The target is 2-amino-4-hydroxy-6-hydroxymethyldihydropteridine pyrophosphokinase from Sphingomonadales.

Target sequence: MSSRYLIALGSNRRHHAYGRPRDVVRAAMEELSALGTVLKRSEIFRTPPMGAAQRRFANAAAVLESEYDPMALLAAAKRMEREFGRRRGRRWGDRVLDVDIVLWSGGVWSGSALEIPHQDYRHRDFVLIPANRIAADWRDPIGGLSIRQLAARI

Starting minibinder sequence: MTAEQVDEIMDFKKEFRREVKREGRKVSSEQMIEAAEEAMKQNGVNPEKAVKRFKELAEKGVPDKAMLHHVLVELVREGVSLRKFLKIVMSQ

Co-folded model of the target and the binder:
């Protein structure tokens, strides 16, 4: 009936109502309880930007128990991103919040719209560091390594 | 569950919050469970299993906001009107 998910939250942009990226992540963490029971919440971390972005990220992780299956949860996460992502006067729709589904208690989800485990998380310190604080003994169902082991390798 | 059903639930949560605030109310998990039970009965659905589960979640300390999630998903799965649920809650 319900599933547990490891969720990654990220922001690198100021929001006109919520404030700094850290405030955006804090607000998103609060909104996760609308999607289920938040069993664990990491602290908010500031990490260096990835790729071409020059702004500092704010990142956190959560363990969420939800009635939503993976596709329903994806729909809810995308809706959260849209509701958080509005910037006054911006035409190009810069995203303020990222909500990623990292791991699922059901194991592997493989579909055209969604991959769980998240395809890129195994090398992302901004996912692994906060996840290690709250879900260190969760295991990647493909490679078998725990979050603790993955975090030690970065 | 479909993306349309997820949107229905999330739209309803916004309406629910607005209505509760407008009435100056605070809706407890007990009140949500009672309203869900009534809404299910009116829809011809036996509520016993769902109500037992909701009570167990409440006893474990599930916050009211998360309780609403559990209740709404169950109502949608059973085809029970969320508007009916709201009417019952607001009449308590």
């Amino acid at each position: 009936m319900s599933s547990r998910y490891l969720i990654a939250l990220g922001s690198n942009r100021r929001h006109h109502a919520y404030g700094r990226p850290r405030d955006v992540v804090r607000a998103a963490m609060e909104e996760l309880s609308a999607l289920g029971t938040v069993l664990k919440r990491s602290e908010i971390f500031r990490t260096p930007p990835m790729g071409a972005a020059q702004r500092r990220f704010a990142n956190a992780a959560a363990v969420l128990e939800s009635e939503y299956d993976p596709m329903a949860l994806l729909a809810a996460a995308k809706r959260m991103e849209r509701e958080f992502g509005r910037r006054r006067g911006r035409r190009w729709g810069d995203r303020v919040l990222d909500v990623d589904i990292v791991l699922w208690s059901g194991g592997v989800w493989s579909g055209s719209a969604l991959e769980i485990p998240h395809q890129d998380y195994r090398h992302r310190d901004f996912v692994l560091i906060p996840a290690n604080r709250i879900a260190a003994d969760w295991r990647d169902p493909i490679g078998g390594l725990s979050i603790r082991q993955l975090a030690a390798r970065i | 569950m479909t993306a349309e059903q997820v949107d229905e639930i999330m739209d309803f949560k916004k309406e629910f919050r607005r209505e509760v605030k407008r009435e100056g109310r605070k809706v407890s998990s007990e009140q949500m469970i009672e309203a869900a039970e009534e809404a299910m009965k009116q829809n011809g659905v036996n509520p016993e299993k769902a109500v037992k589960r909701f009570k167990e979640l409440a006893e474990k300390g599930v916050p009211d906001k998360a309780m609403l999630h559990h209740v709404l998903v169950e109502l949608v799965r059973e085809g029970v009107s969320l508007r009916k649920f709201l009417k019952i809650v607001m009449s308590q």

Every structure and effect described here comes from a computer prediction of how well the two proteins fit together, not from a measurement.

## Val73 to Glu

Would swapping the binder's Val73 to Glu change how it binds the target? Yes, it is predicted to bind far more weakly than the baseline, our starting design. Val73, on the binder's fourth helix, rests against Glu67 in a target loop. The mutant has no reliable pose, plausibly because the swap puts one negative charge beside another.

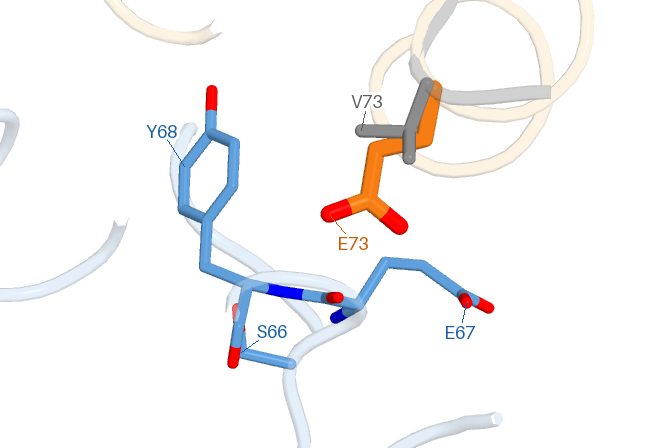
Val73 to Glu, overlaid on the baseline pose near target Glu67 and Tyr68, with the old side chain gray, the new one orange and target residues blue. Dashes in these pictures mark polar contacts in a single prediction; only those that persist from model to model count as bonds in the text.

## Lys65 to Thr

Is Lys65 to Thr harmful or helpful to the complex? Neither, as it is predicted to be roughly neutral. On the fourth helix, Lys65 forms a salt bridge with target Glu31 and lies against Ser33 and Ala34. The shorter Thr only grazes Ser33, so those contacts appear dispensable. We keep the baseline.

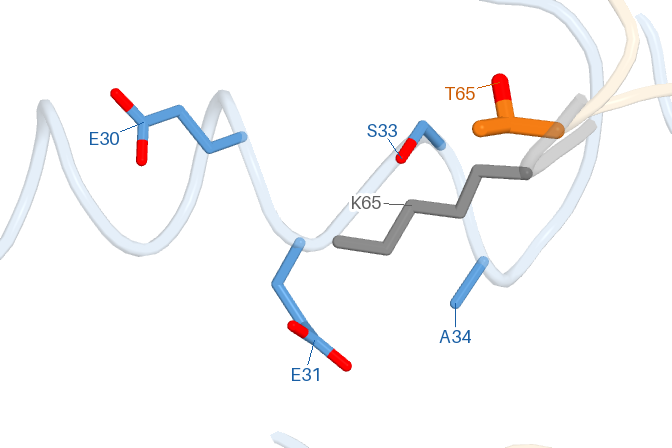
Lys65 to Thr beside target Glu30, Glu31, Ser33 and Ala34.

## Val73 to Asn

In what direction, if any, would Val73 to Asn move binding? Sharply downward, the prediction says. Asn still touches target Glu67, but the binder's Arg77 loses its hydrogen bond to that residue's backbone. Since Asn is uncharged, repulsion cannot be the whole story at position 73, which seems to favor a nonpolar side chain.

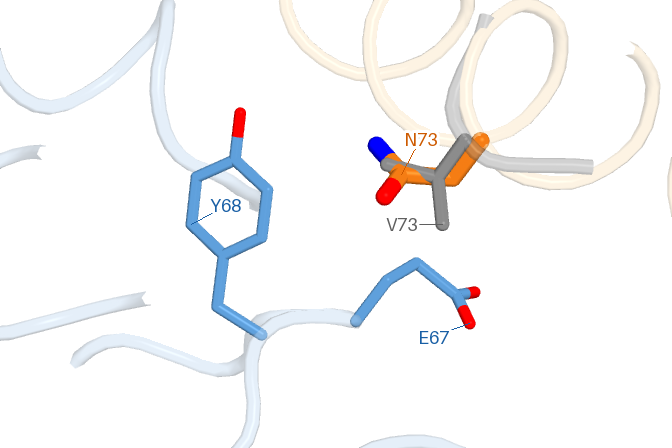
Val73 to Asn beside target Glu67 and Tyr68.

## Asp7 to Ser

Would Asp7 to Ser count as an affinity-maturing swap? No, it erodes predicted affinity. Asp7, on the binder's first helix, holds target Arg79 through a salt bridge and a hydrogen bond involving backbone. Ser still hydrogen bonds to Arg79, but the missing negative charge probably makes it a poorer partner.

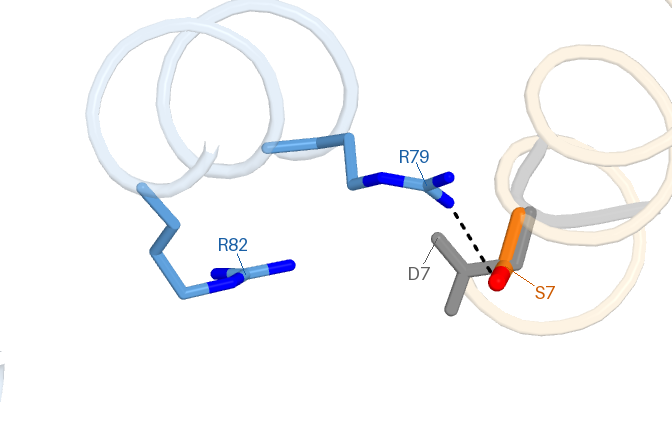
Asp7 to Ser near target Arg79 and Arg82.

## Val6 to Lys

Should we expect Val6 to Lys to leave binding intact, or change it? Expect a large change for the worse. Val6, also on the first helix, nestles against target Tyr68 and the helical Ala72, Ala75 and Ala76. No convincing pose emerges with Lys, whose long, charged side chain likely suits this nonpolar patch poorly.

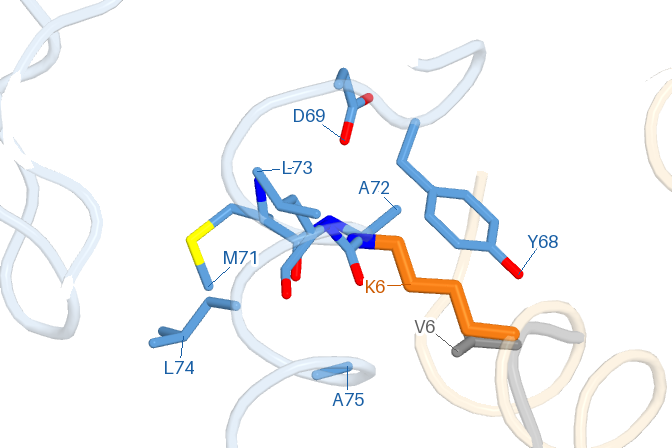
Val6 to Lys, overlaid on the baseline pose near target Tyr68, Ala72 and Ala75.

## His69 to Met

Would His69 to Met bind any differently from the baseline? Yes, far more weakly in the prediction. From the fourth helix, His69 contacts target Leu35, Gly36, Glu67 and Tyr68, and hydrogen bonds to the backbones of Leu35 and Glu67. The Met mutant cannot be placed with confidence, perhaps because its side chain has no way to replace those bonds.

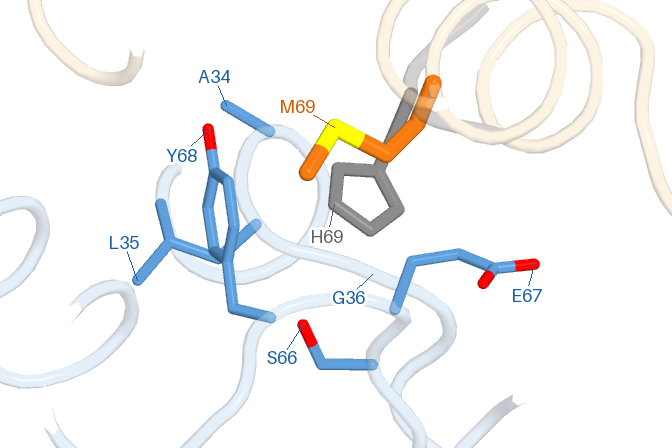
His69 to Met among target Leu35, Gly36, Glu67 and Tyr68.

## His69 to Gln

Does His69 to Gln help or harm the complex? It is predicted to do serious harm. Gln touches target Leu35 and hydrogen bonds to Tyr68, but makes neither of histidine's backbone bonds. Elsewhere, the binder's Lys13 stops packing against target Ala34, Arg17 loses its salt bridge with target Glu31, and Ala66 leaves target Thr37. Polarity alone seems insufficient without the right geometry.

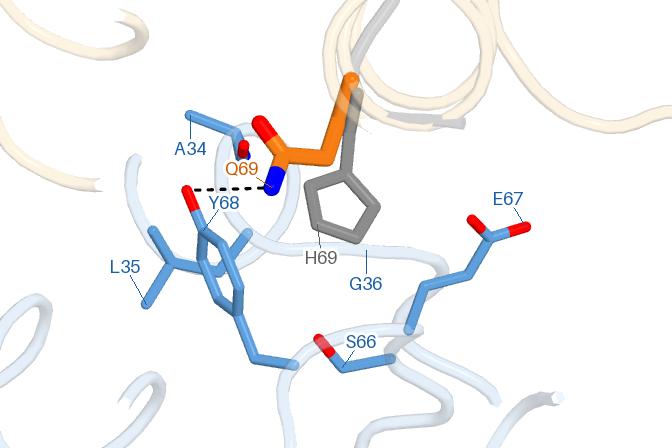
His69 to Gln near target Leu35, Glu67 and Tyr68.

## Ala66 to Ser

Which way, if any, does Ala66 to Ser move binding? Upward, according to the prediction. Ala66, on the fourth helix, sits against Thr37 in a target strand. Ser keeps that contact and adds hydrogen bonds to the backbones of target Ser33 and Gly36. The likely benefit is a hydroxyl that reaches the backbone with little added bulk. This mutant becomes the baseline.

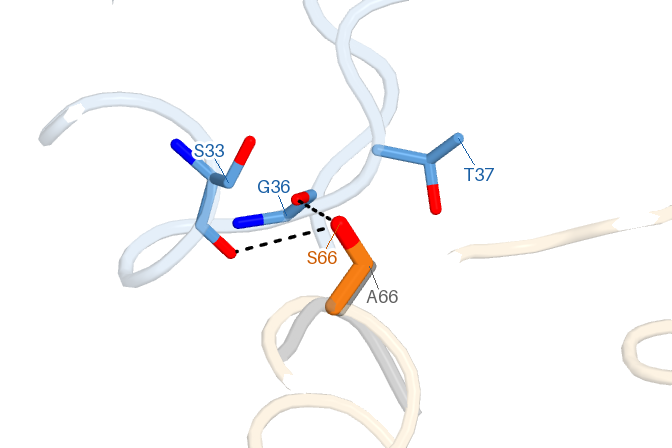
Ala66 to Ser beside target Ser33, Gly36 and Thr37.

## His70 to Tyr

Would His70 to Tyr mature affinity? Yes, predicted affinity rises. His70, a turn along from the binder's Ser66, hydrogen bonds to target Thr37 and Glu67 and leans on Glu67. Tyr keeps the Thr37 bond and the packing but drops the bond to Glu67. Losing a bond hardly explains a gain, though the larger ring may fit this surface better. Tyr70 joins Ser66 in the baseline.

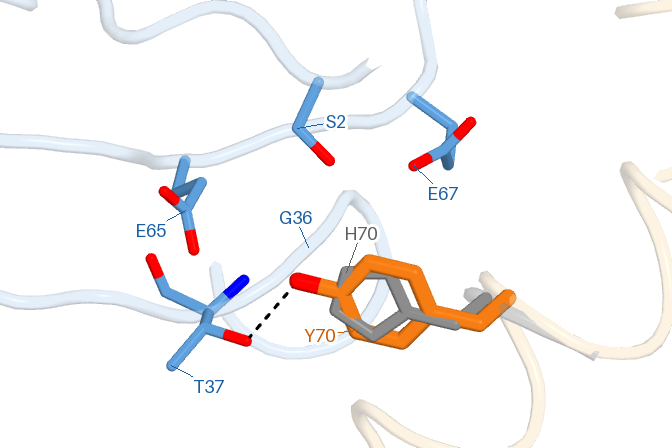
His70 to Tyr near target Thr37, Glu65 and Glu67.

## Lys14 to Arg

Should Lys14 to Arg leave binding intact, or change it? It should leave predicted binding about where it is. Lys14, on the first helix, sits close to the like charge of target Arg79. Arg adds a salt bridge with target Glu83 but remains near Arg79, so the unfavorable pairing persists and the new bridge seems to add little. Lys stays.

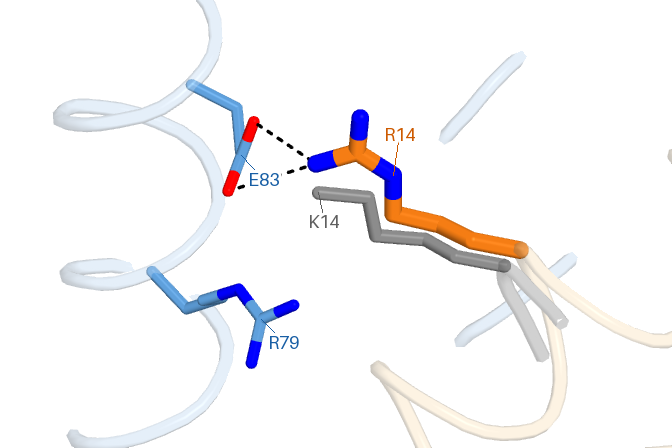
Lys14 to Arg near target Arg79 and Glu83.

## His69 to Arg

Does His69 to Arg bind the target any differently from the baseline? Yes, its predicted binding is much weaker. In this baseline, His69 has its earlier contacts plus a hydrogen bond to the target's own Ser66. With Arg, no dependable pose is found. Arginine has hydrogen bond donors to spare, but is probably too long to place them where histidine does.

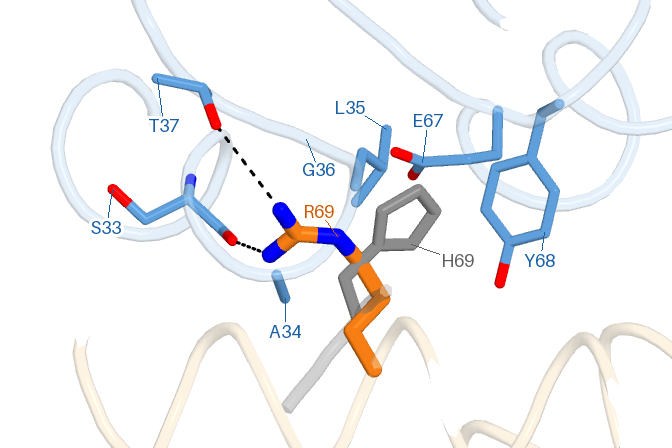
His69 to Arg among target Leu35, Gly36, Glu67 and Tyr68.

## His69 to Phe

Is His69 to Phe helpful or harmful? Very harmful, in the modelled complex. Phe touches the same four target residues as His and adds Ala34, but its ring makes none of the hydrogen bonds. The binder's Val73 also loses a contact it has with target Tyr68 in this baseline. Taken with Met, Gln and Arg, this suggests that the site needs both a compact ring and well-placed polar atoms.

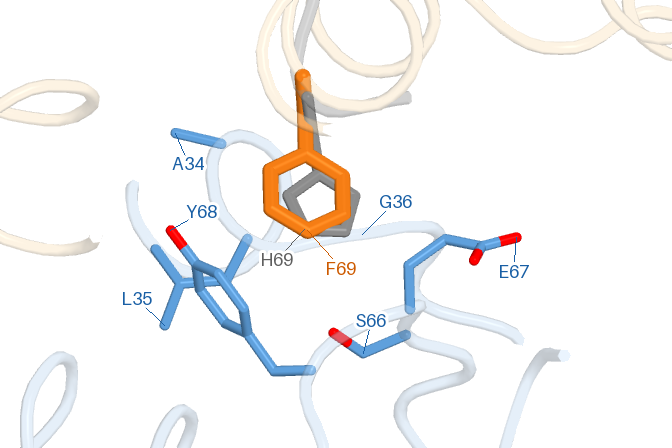
His69 to Phe near target Ala34, Leu35, Gly36, Glu67 and Tyr68.

## Pro63 to Asn

In what direction, if any, does Pro63 to Asn shift binding? Downward, by the prediction. Pro63 lies in the binder loop before the fourth helix and has no lasting contact with the target, while Asn merely brushes target Ser33. The contacts do not explain the drop, although proline's rigidity may help position the helix.

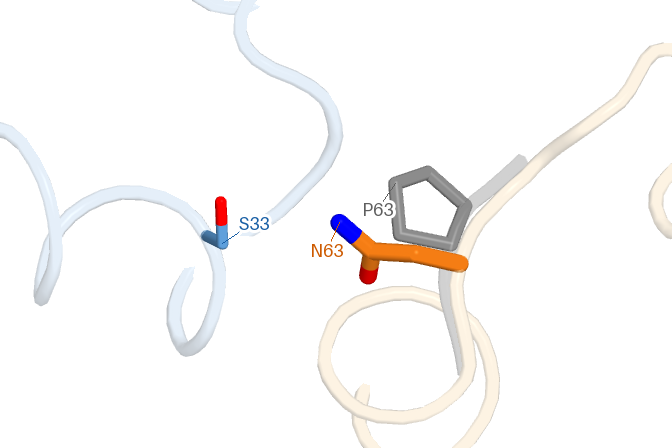
Pro63 to Asn near target Ser33.

## Tyr70 to Ser

Is Tyr70 to Ser an affinity-maturing swap? No, predicted affinity falls steeply. Ser loses the hydrogen bond to target Thr37 and hardly reaches Glu67. The binder's His69 also gives up its backbone bond and packing with Glu67, making both with target Ala34 instead, while the binder's Met1 gains a hydrogen bond with target Asp69. A ring at position 70 may therefore help hold its neighbor in place.

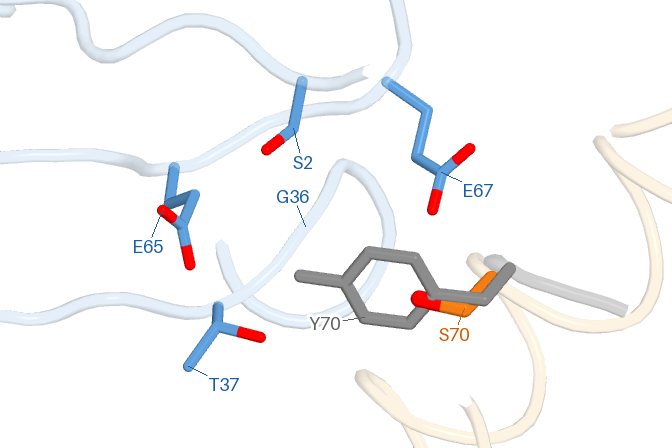
Tyr70 to Ser near target Thr37, Glu65 and Glu67.

## Tyr70 to Phe

Should we expect binding to stay the same with Tyr70 to Phe? No, expect it to get far worse. Phe still lies against target Glu67, but without the hydroxyl it cannot hydrogen bond to Thr37. Of the four residues seen here, only His and Tyr offer both a ring and that bond, which likely explains why they outperform Ser and Phe.

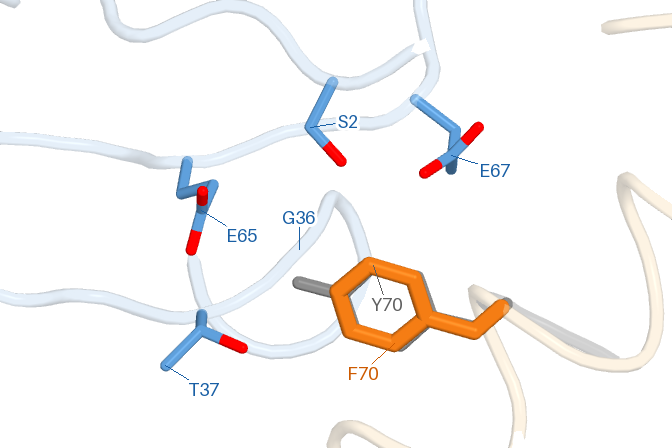
Tyr70 to Phe near target Thr37, Glu65 and Glu67.

## Lys13 to Gln and Glu74 to Phe

Would Lys13 to Gln together with Glu74 to Phe bind any differently from the baseline? Yes, the pair is predicted to bind more strongly. On the first helix, Gln13 packs against target Ala34 and hydrogen bonds to its backbone, just as Lys does. Position 74, on the fourth helix, has no consistent target contact before or after. The contacts leave the gain unexplained, and neither swap can take the credit alone. Both enter the baseline.

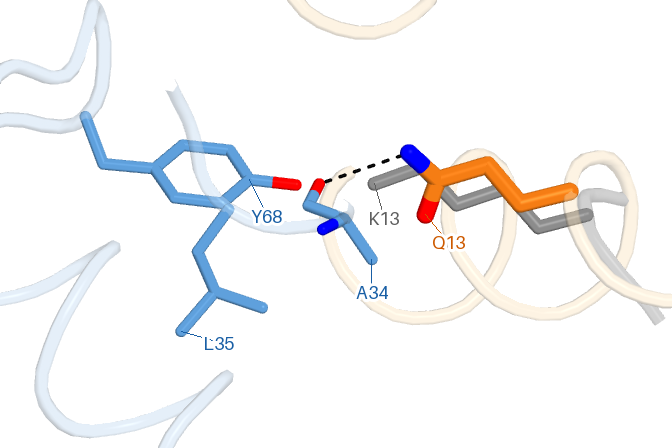
Lys13 to Gln near target Ala34, Leu35 and Tyr68.

## Lys65 to Asp and His69 to Phe

Is combining Lys65 to Asp with His69 to Phe harmful or helpful? The prediction makes it severely harmful. In this baseline, Lys65 forms a salt bridge with target Glu30 and touches Ser33, while His69 retains its hydrogen bonds. The double mutant has no trustworthy pose. Asp could repel Glu30, but Phe69 alone is already very damaging in an earlier baseline, so we cannot tell what Asp contributes.

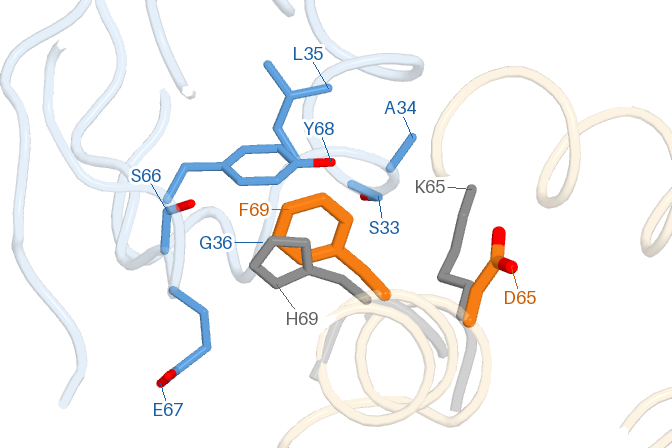
Lys65 to Asp and His69 to Phe, overlaid on the baseline pose near target Ser33, Leu35, Glu67 and Tyr68.

## What this target wants

The best design carries Lys13 to Gln, Ala66 to Ser, His70 to Tyr and Glu74 to Phe. It has a confidently modelled interface and is predicted to bind far better than the starting design.

Final sequence: MTAEQVDEIMDFQKEFRREVKREGRKVSSEQMIEAAEEAMKQNGVNPEKAVKRFKELAEKGVPDKSMLHYVLVFLVREGVSLRKFLKIVMSQ

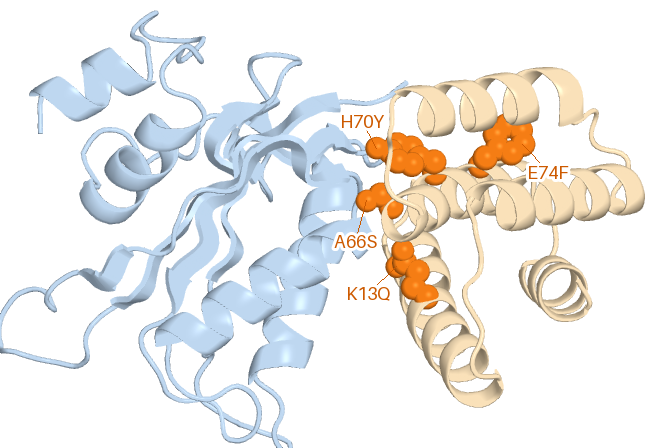
The final complex, with the target pale blue, the binder pale orange and the side chains that differ from the start as orange spheres.

On the binder's fourth helix, the predictions favor precise hydrogen bonding. His69 bonds to the backbones of target Leu35 and Glu67, and no replacement tried comes close. Position 70 favors a ring that can hydrogen bond to target Thr37, preferably Tyr, which in the final model also reaches the backbone of target Glu65. Position 66 favors a small hydroxyl directed at the backbone of target Gly36.

Around these, the predictions favor compact, nonpolar Val at position 6, against target Tyr68 and the alanine patch, and at position 73, against target Glu67 and Tyr68. Charge is favored where it complements the target, as with Asp7 facing Arg79. The binder's Asp11 also pairs with Arg79, Arg17 with target Glu31, and Arg53 and Arg77 with target Glu67, though none of these four is tested. Gln13 and Phe74 are favored as a pair, while position 14 tolerates Arg and position 65 tolerates Thr.

The predictions argue against putting Lys at position 6 or polar residues at position 73, removing the charge of Asp7, trading away Pro63, replacing His69, or stripping position 70 of either its ring or its hydrogen bond.